A small protein like this ThiS family member from Enterococcus offers a nanobody little to hold. The site mixes aliphatic side chains, which favor burial, with glutamates and amides, which need polar partners once they lose water, and it ends in a glycine tail with no side chains to grip.

The target sequence is: MMDINYLGKKQSFKISNLGEAINNLKGTDEDFKKAFFDQQEELKWNTVFVVNENVVEKNQIFSKELSEDSEVIVLLQLSGG

The starting nanobody, 119 residues long, is: QVQLAETGGGLVQPGGARTLSCAASESIFGYFRPGWYRQAPGKPRELVAEIKRKGTTNYGDSLKGRFTISRDNAANTVNLQMNNLAPEDTALYYCNAIVIADIFLNKYWGQGTQVTVSS

Modelled complex:
Amino acid sequence: MMDINYLGKKQSFKISNLGEAINNLKGTDEDFKKAFFDQQEELKWNTVFVVNENVVEKNQIFSKELSEDSEVIVLLQLSGG
Amino acid sequence: QVQLAETGGGLVQPGGARTLSCAASESIFGYFRPGWYRQAPGKPRELVAEIKRKGTTNYGDSLKGRFTISRDNAANTVNLQMNNLAPEDTALYYCNAIVIADIFLNKYWGQGTQVTVSS
Repeated sequence: MMDINYLGKKQSFKISNLGEAINNLKGTDEDFKKAFFDQQEELKWNTVFVVNENVVEKNQIFSKELSEDSEVIVLLQLSGG
Repeated sequence: QVQLAETGGGLVQPGGARTLSCAASESIFGYFRPGWYRQAPGKPRELVAEIKRKGTTNYGDSLKGRFTISRDNAANTVNLQMNNLAPEDTALYYCNAIVIADIFLNKYWGQGTQVTVSS
């Protein structure tokens, strides 16, 4: 199972593909959608996914395959840093 | 706004050693993955070493064994011990840190410290 941590809460998925889990959350959790997606329903440019302490490259987010018991943290990268 | 300050650079003879230190400014907690990078003139910046908050280390190719990264949480520093230095190690060395606070991630870079290995 993949655990996704965001906005102080956690959801677990039987999905191994990160992109599928993201799209599931986009469709089922309005807080997740509002926080991390823009008005065109694309990921905000500053959305970052951390998997087991590794930042996932932007071009790999939707194709990333994760092992069982992976921990994912969804964050916003601040400009200026 | 966190600032990173590198120290310890300078001129060193081949075979010599250097310890670089990276100090964060104030009030930073939870360095997620601090690391050291280097850039020689005309070359891309490359990873030297990084240390995760749980202590796991990762090194650039062929640098493990000569270079050792460590962190000193009490001093709020990340240190790079470099041994058996050679002319190809001449570069500008940068400290990098990724900090997570609440739902936000920030990336910080230092200004760099020059290490020059000359015969």

All structures here are computed, and each outcome comes from comparing modelled interfaces, with nothing measured. Numbering runs sequentially along each chain rather than by an antibody scheme, and substitutions are always in the binder. The starting design, which the model cannot place reliably on the target, is the current lead until a mutant beats it.

Relative to the current lead, I98V in CDR3 leaves the predicted association about the same. Valine is one methylene smaller than isoleucine, and the binder has no dependable placement with either, so the start is kept.

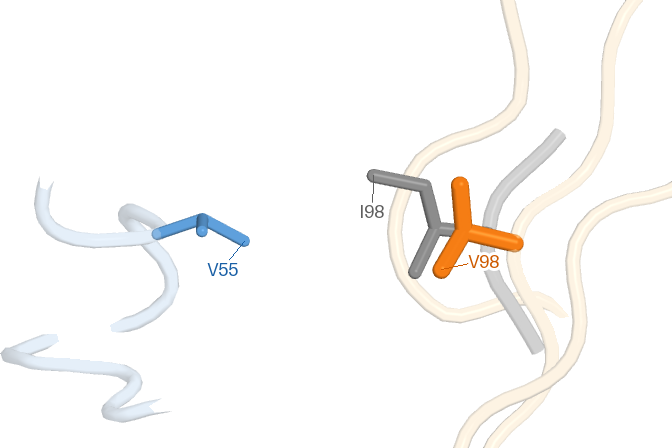
I98V near target Val55, with the old side chain gray, the new one orange and target residues blue. These views use one predicted model apiece and draw its polar contacts as dashes; the text counts only contacts that most of the models share.

The K54I/I103L mutant is predicted to underperform the current lead. It removes a CDR2 charge and moves a branch point in CDR3, but with no settled complex I cannot say which matters.

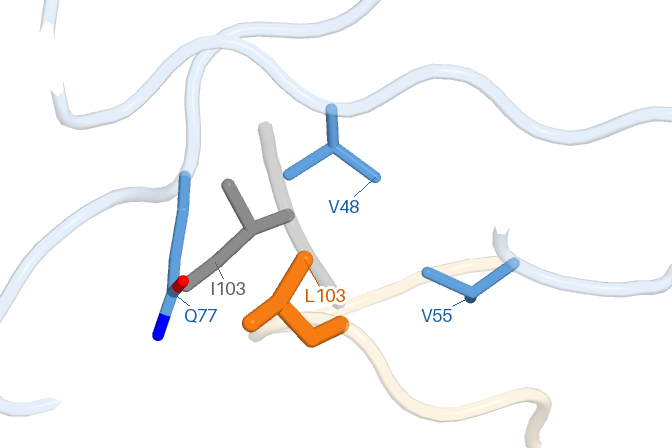
I103L with target Val48, Val55 and Gln77, the old binder laid onto the new pose.

With I100Y/I103L/L105M/Y108K, predicted affinity falls. CDR3 changes shape in four places and gains a charge, and its position on the target remains uncertain.

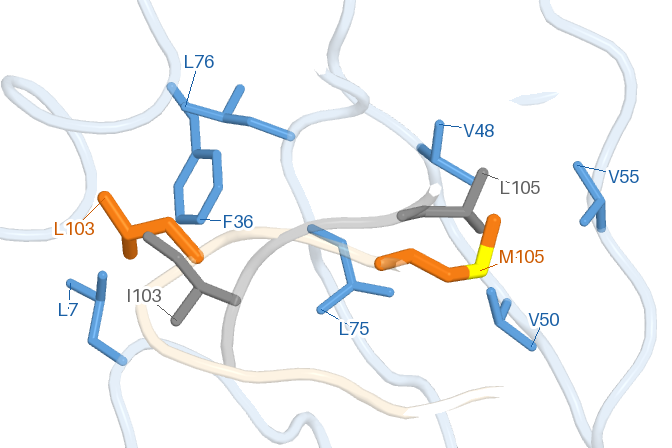
L105M and I103L among target residues including Leu7, Val48, Leu75 and Leu76.

In the D102S/L105S mutant, modelled recognition is poorer. Two serines cost CDR3 a carboxylate and a hydrophobic side chain, though there are no trustworthy contacts to explain the drop.

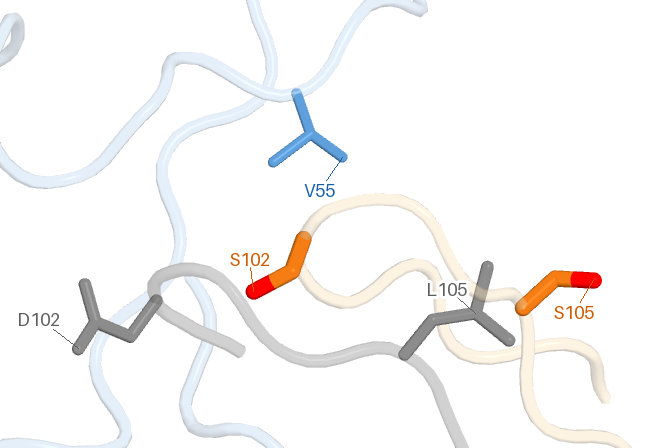
L105S and D102S near target Val55, the old binder laid onto the new pose.

F32N/I103L weakens the predicted association. A CDR1 aromatic becomes a small amide alongside the CDR3 isomer swap, and the binding geometry is still unresolved.

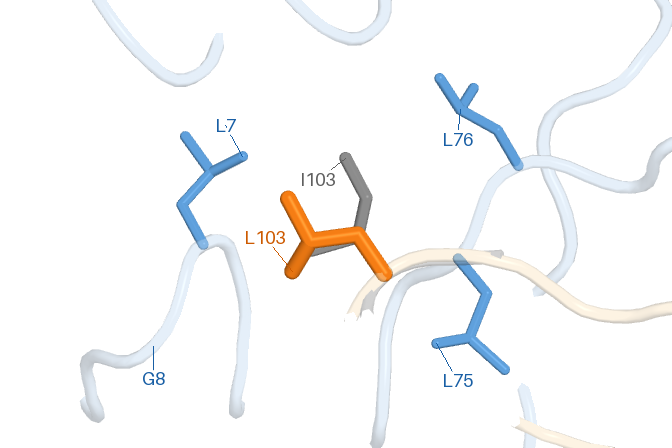
I103L beside target Leu7, Gly8, Leu75 and Leu76.

I100Y/L105T is expected to do worse than the current lead. Two aliphatic CDR3 residues give way to hydroxyl-bearing ones, again without a convincing complex to interpret.

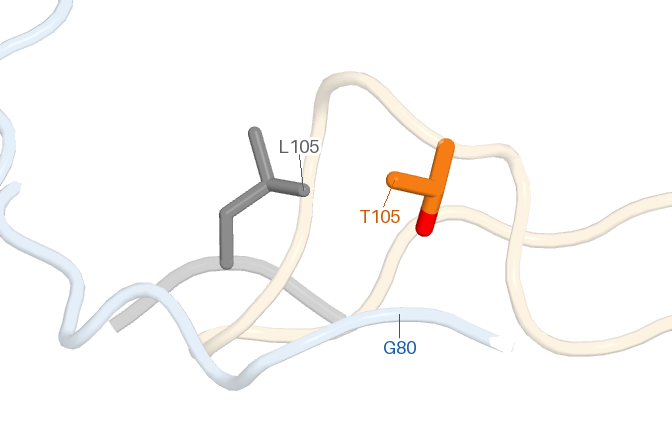
L105T near target Gly80, the old binder laid onto the new pose.

With N106P, computed affinity drops. Proline removes a backbone NH and constrains CDR3, which might be the cost, but the placement is too uncertain to tell.

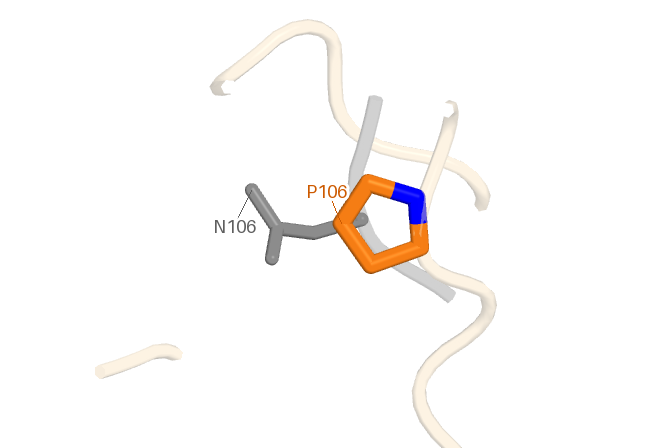
N106P, the old binder laid onto the new pose, with no target residue close enough to draw.

In the L105Q/K107T mutant, predicted recognition is poorer. CDR3 trades a leucine and a lysine for neutral polar residues and finds no definite seat, so the starting design remains the current lead.

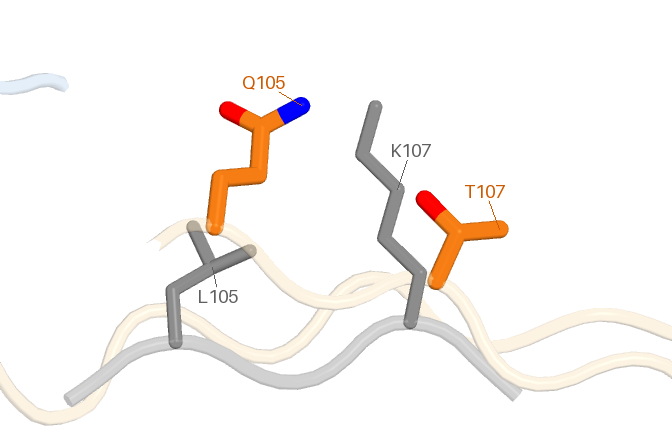
L105Q and K107T, the old binder laid onto the new pose, with no target residue close enough to draw.

R53K strengthens the predicted association and becomes the current lead. There is now a credible complex, in which the backbone of CDR2 Lys53 hydrogen-bonds to target Glu53. The substitution stands alone, so it earns the credit, but arginine has the same backbone and charge. Perhaps the slimmer lysine simply lets the loop approach more easily.

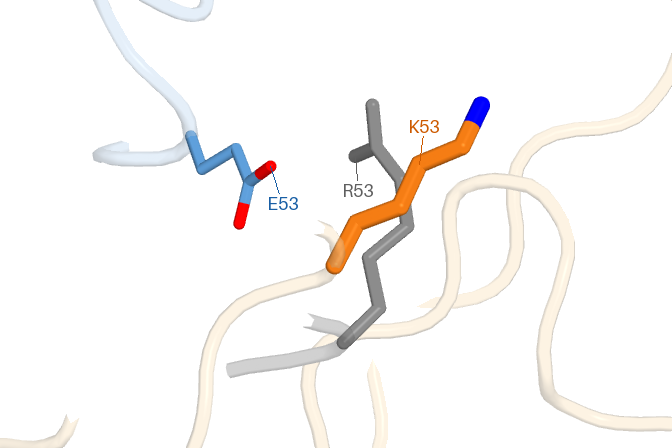
R53K beside target Glu53.

Y31D/K54R/F104Y/K107Y is predicted to outperform the current lead, and all four are carried forward. Binder Lys54 lay against target Glu53 and hydrogen-bonded to it through its backbone; Arg54 forms salt bridges with both Glu53 and Glu71, as suits a broad guanidinium group. Binder Tyr107 keeps the lysine's main-chain hydrogen bond with target Ser79 and extends its packing from Gly80 to Gln77 and Gly81, a ring being a reasonable partner for so bare a tail.

Binder Tyr104 rests on target Leu76 and Leu78 as the phenylalanine did, and CDR1 position 31 makes no lasting contact either way. I suspect Arg54 and Tyr107 supply the gain, but neither is isolated.

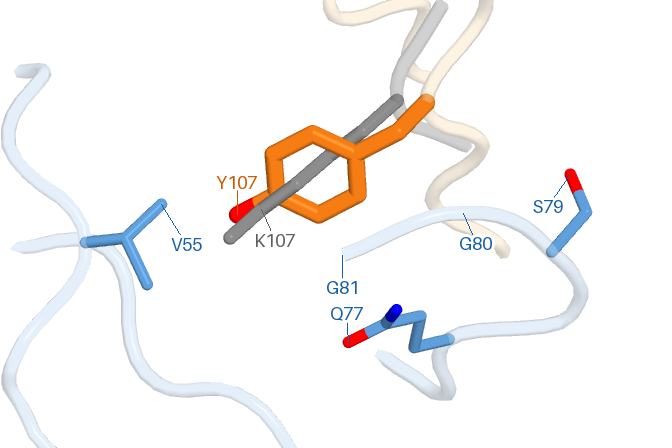
K107Y with target Val55, Gln77, Ser79, Gly80 and Gly81.

With Y104N/L105I, predicted affinity falls sharply and the defined complex is lost. In the current lead, binder Tyr104 covers target Leu76 and Leu78, while binder Leu105 packs against Leu75 and Gln77 and pairs its backbone with Leu76 and Leu78, much like an added strand. Asparagine cannot replace the ring's hydrophobic surface, and isoleucine branches closer to the paired backbone. Either could be responsible.

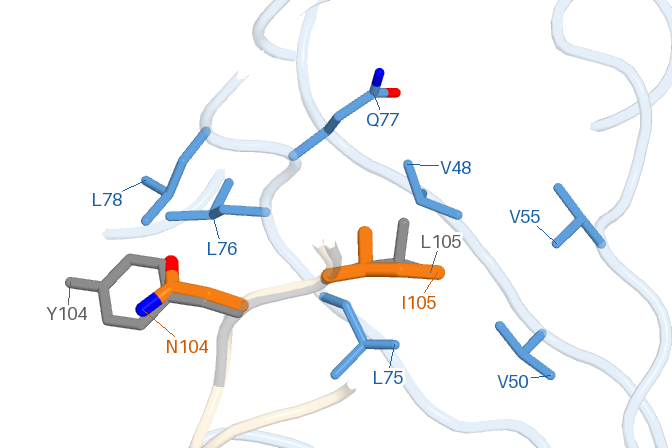
L105I and Y104N among target residues including Leu75, Leu76, Gln77 and Leu78.

In the I103L/N106V mutant, modelled recognition is poorer, and the placement becomes unreliable. Binder Ile103 had touched target Leu7 and paired its backbone with Leu76, while binder Asn106 hydrogen-bonded to Ser79, including its main chain. Valine has no polar group to offer there, and leucine may fit Leu7 differently. Every mutant containing I103L has lost ground, though it never appears alone.

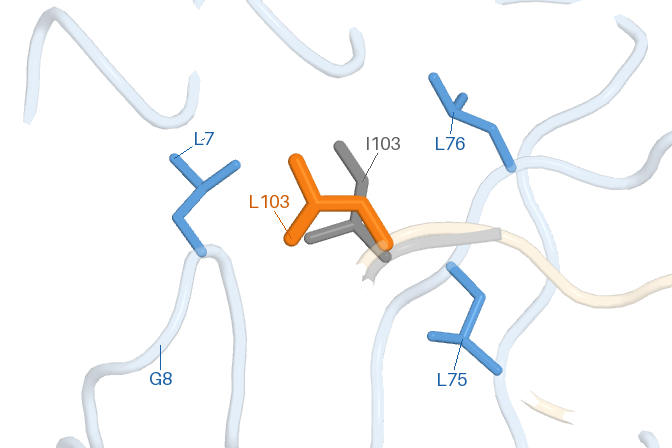
I103L next to target Leu7, Gly8, Leu75 and Leu76.

I100F/L105F/N106D/Y107F greatly weakens the predicted association, leaving no reliable complex. Binder Ile100 and Leu105 both packed on target Leu75, and two phenyl rings may crowd that spot. The mutant also puts a charge beside target Ser79 and strips the hydroxyl from the ring lying along the tail, so the blame cannot be apportioned.

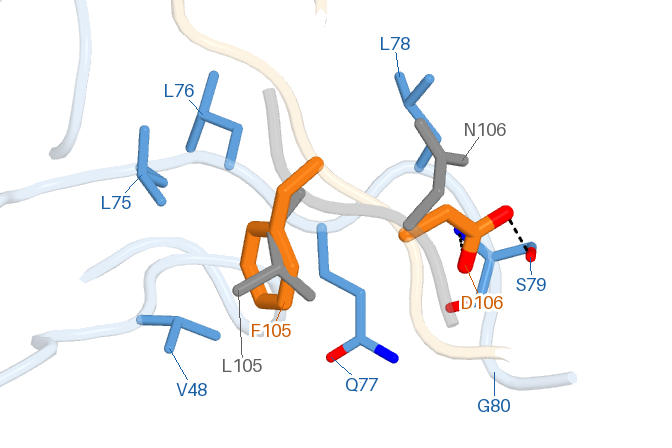
L105F and N106D with target Val48 and the stretch from Leu75 to Gly80.

P34T/N106T is predicted to outperform the current lead and replaces it. The contacts do not explain this. CDR1 position 34 makes no persistent contact with either residue, Thr106 only grazes target Leu78 and Ser79 where asparagine made hydrogen bonds, and binder Lys53 loses its bond to target Glu53. Removing the proline might relax the binder's backbone. The Asn106 bonds are evidently dispensable here, so their loss alone is a doubtful explanation for the earlier valine and aspartate mutants.

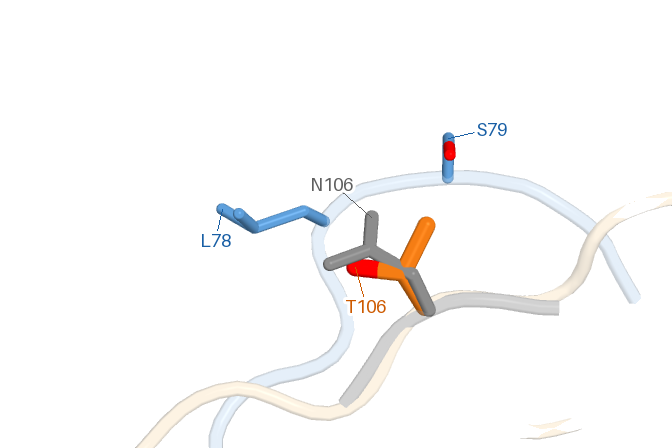
N106T beside target Leu78 and Ser79.

With K53R/I103D/L105S/Y107H, computed affinity falls steeply and the binder no longer settles on the target. Binder Ile103 and Leu105, which packed on target Leu7 and Leu75, become charged and polar, and a smaller ring replaces Tyr107 along the tail. Their backbones could in principle still pair, which suggests that the pairing needs hydrophobic support. However, restoring arginine at binder position 53, where lysine was only brushing target Glu53, also undoes an earlier gain.

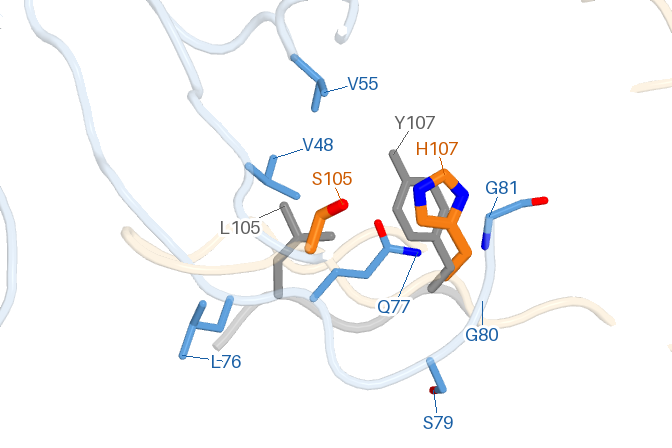
L105S and Y107H with target residues including Leu76, Gln77 and Ser79, the mutant laid onto the earlier design's pose.

In the F32L/R33S mutant, predicted recognition is better, making it the current lead. CDR1 Leu32 sits on target Val50 and Glu53 as phenylalanine did, while Ser33 gives up the arginine's glancing contacts with Glu53, Asn54 and Val55. In CDR2, Lys52 gains a hydrogen bond to the backbone of target Glu53, and the backbone of Arg54 gains one to the same residue. My inference is that a less bulky CDR1 lets CDR2 seat more closely.

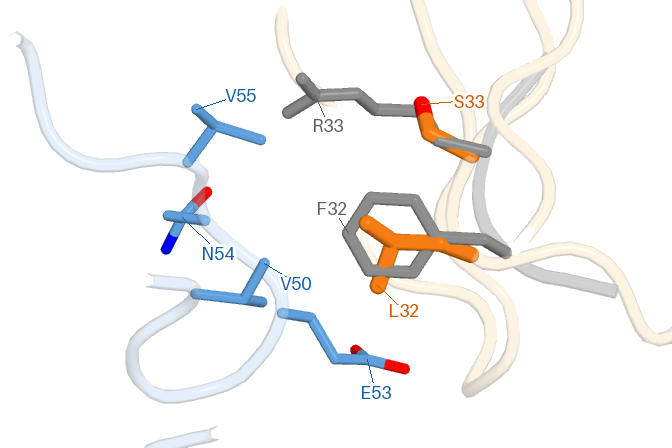
F32L and R33S with target Val50, Glu53, Asn54 and Val55.

Y108M leaves the predicted association essentially unchanged and is not kept. Neither side chain at this CDR3 position holds a steady contact with the target, which fits the indifference.

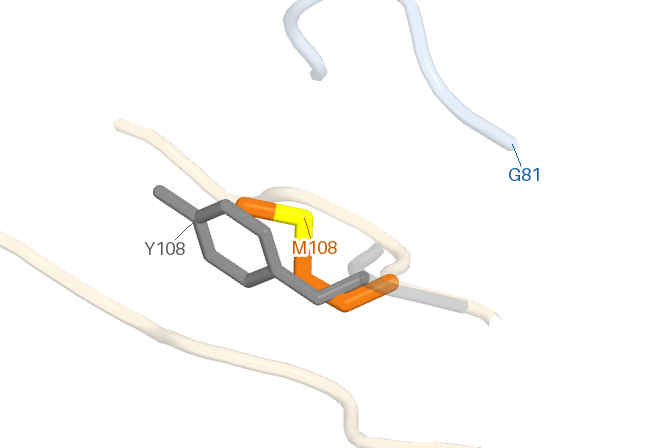
Y108M near target Gly81.

F29S/G30D is predicted to outperform the current lead and is carried forward. Neither CDR1 position engages the target consistently, before or after, and binder Lys52 loses a hydrogen bond to target Asn54. Any benefit is presumably indirect, perhaps through loop conformation; the contacts do not account for it.

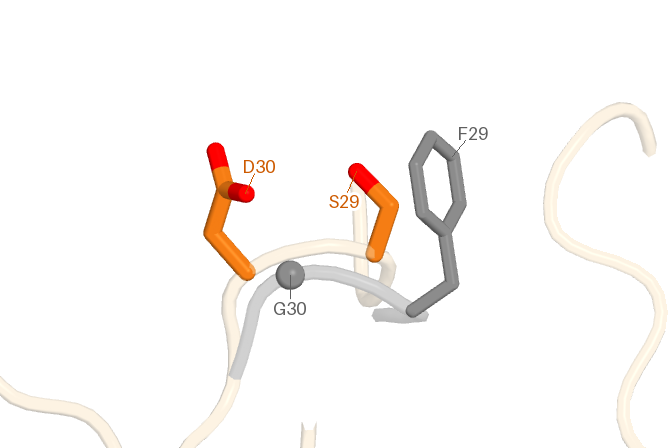
F29S and G30D, with no target residue close enough to draw.

That mutant is the best design overall, predicted to be far better than the start and modelled with a confident interface.

Its sequence is: QVQLAETGGGLVQPGGARTLSCAASESISDDLSTGWYRQAPGKPRELVAEIKKRGTTNYGDSLKGRFTISRDNAANTVNLQMNNLAPEDTALYYCNAIVIADIYLTYYWGQGTQVTVSS

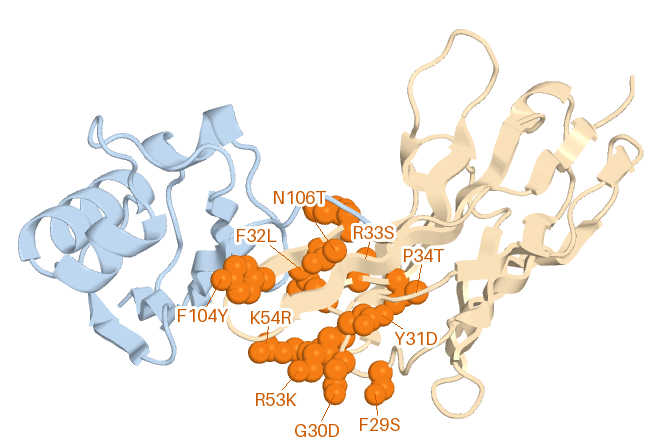
The whole final complex, with the target pale blue, the binder pale orange and side chains that differ from the start as orange spheres.

The predictions favor a CDR3 that pairs its backbone with the target's C-terminal stretch, binder Ile103 with Leu76 and binder Leu105 with Leu76 and Leu78. Around that pairing they favor aliphatic side chains at binder positions 100, 103 and 105, covering target Leu7 and Leu75, and an aromatic at 104 over Leu76 and Leu78. Binder Tyr107 also contributes, though in the final model its packing is confined to target Gln77. At the acidic patch, the preference is for binder Arg54 bridging Glu53 and Glu71, Lys52 reaching the Glu53 backbone, and a hydrophobic residue such as Leu32 on Val50, with lysine rather than arginine at binder position 53.

What the predictions discourage is making the CDR3 core polar, enlarging its aliphatic residues to aromatics, or putting proline at binder position 106. Every mutant that replaces Ile100, Ile103 or Leu105 fares worse, even with an isomer, although each carries other substitutions too, so I would keep those three and explore around them.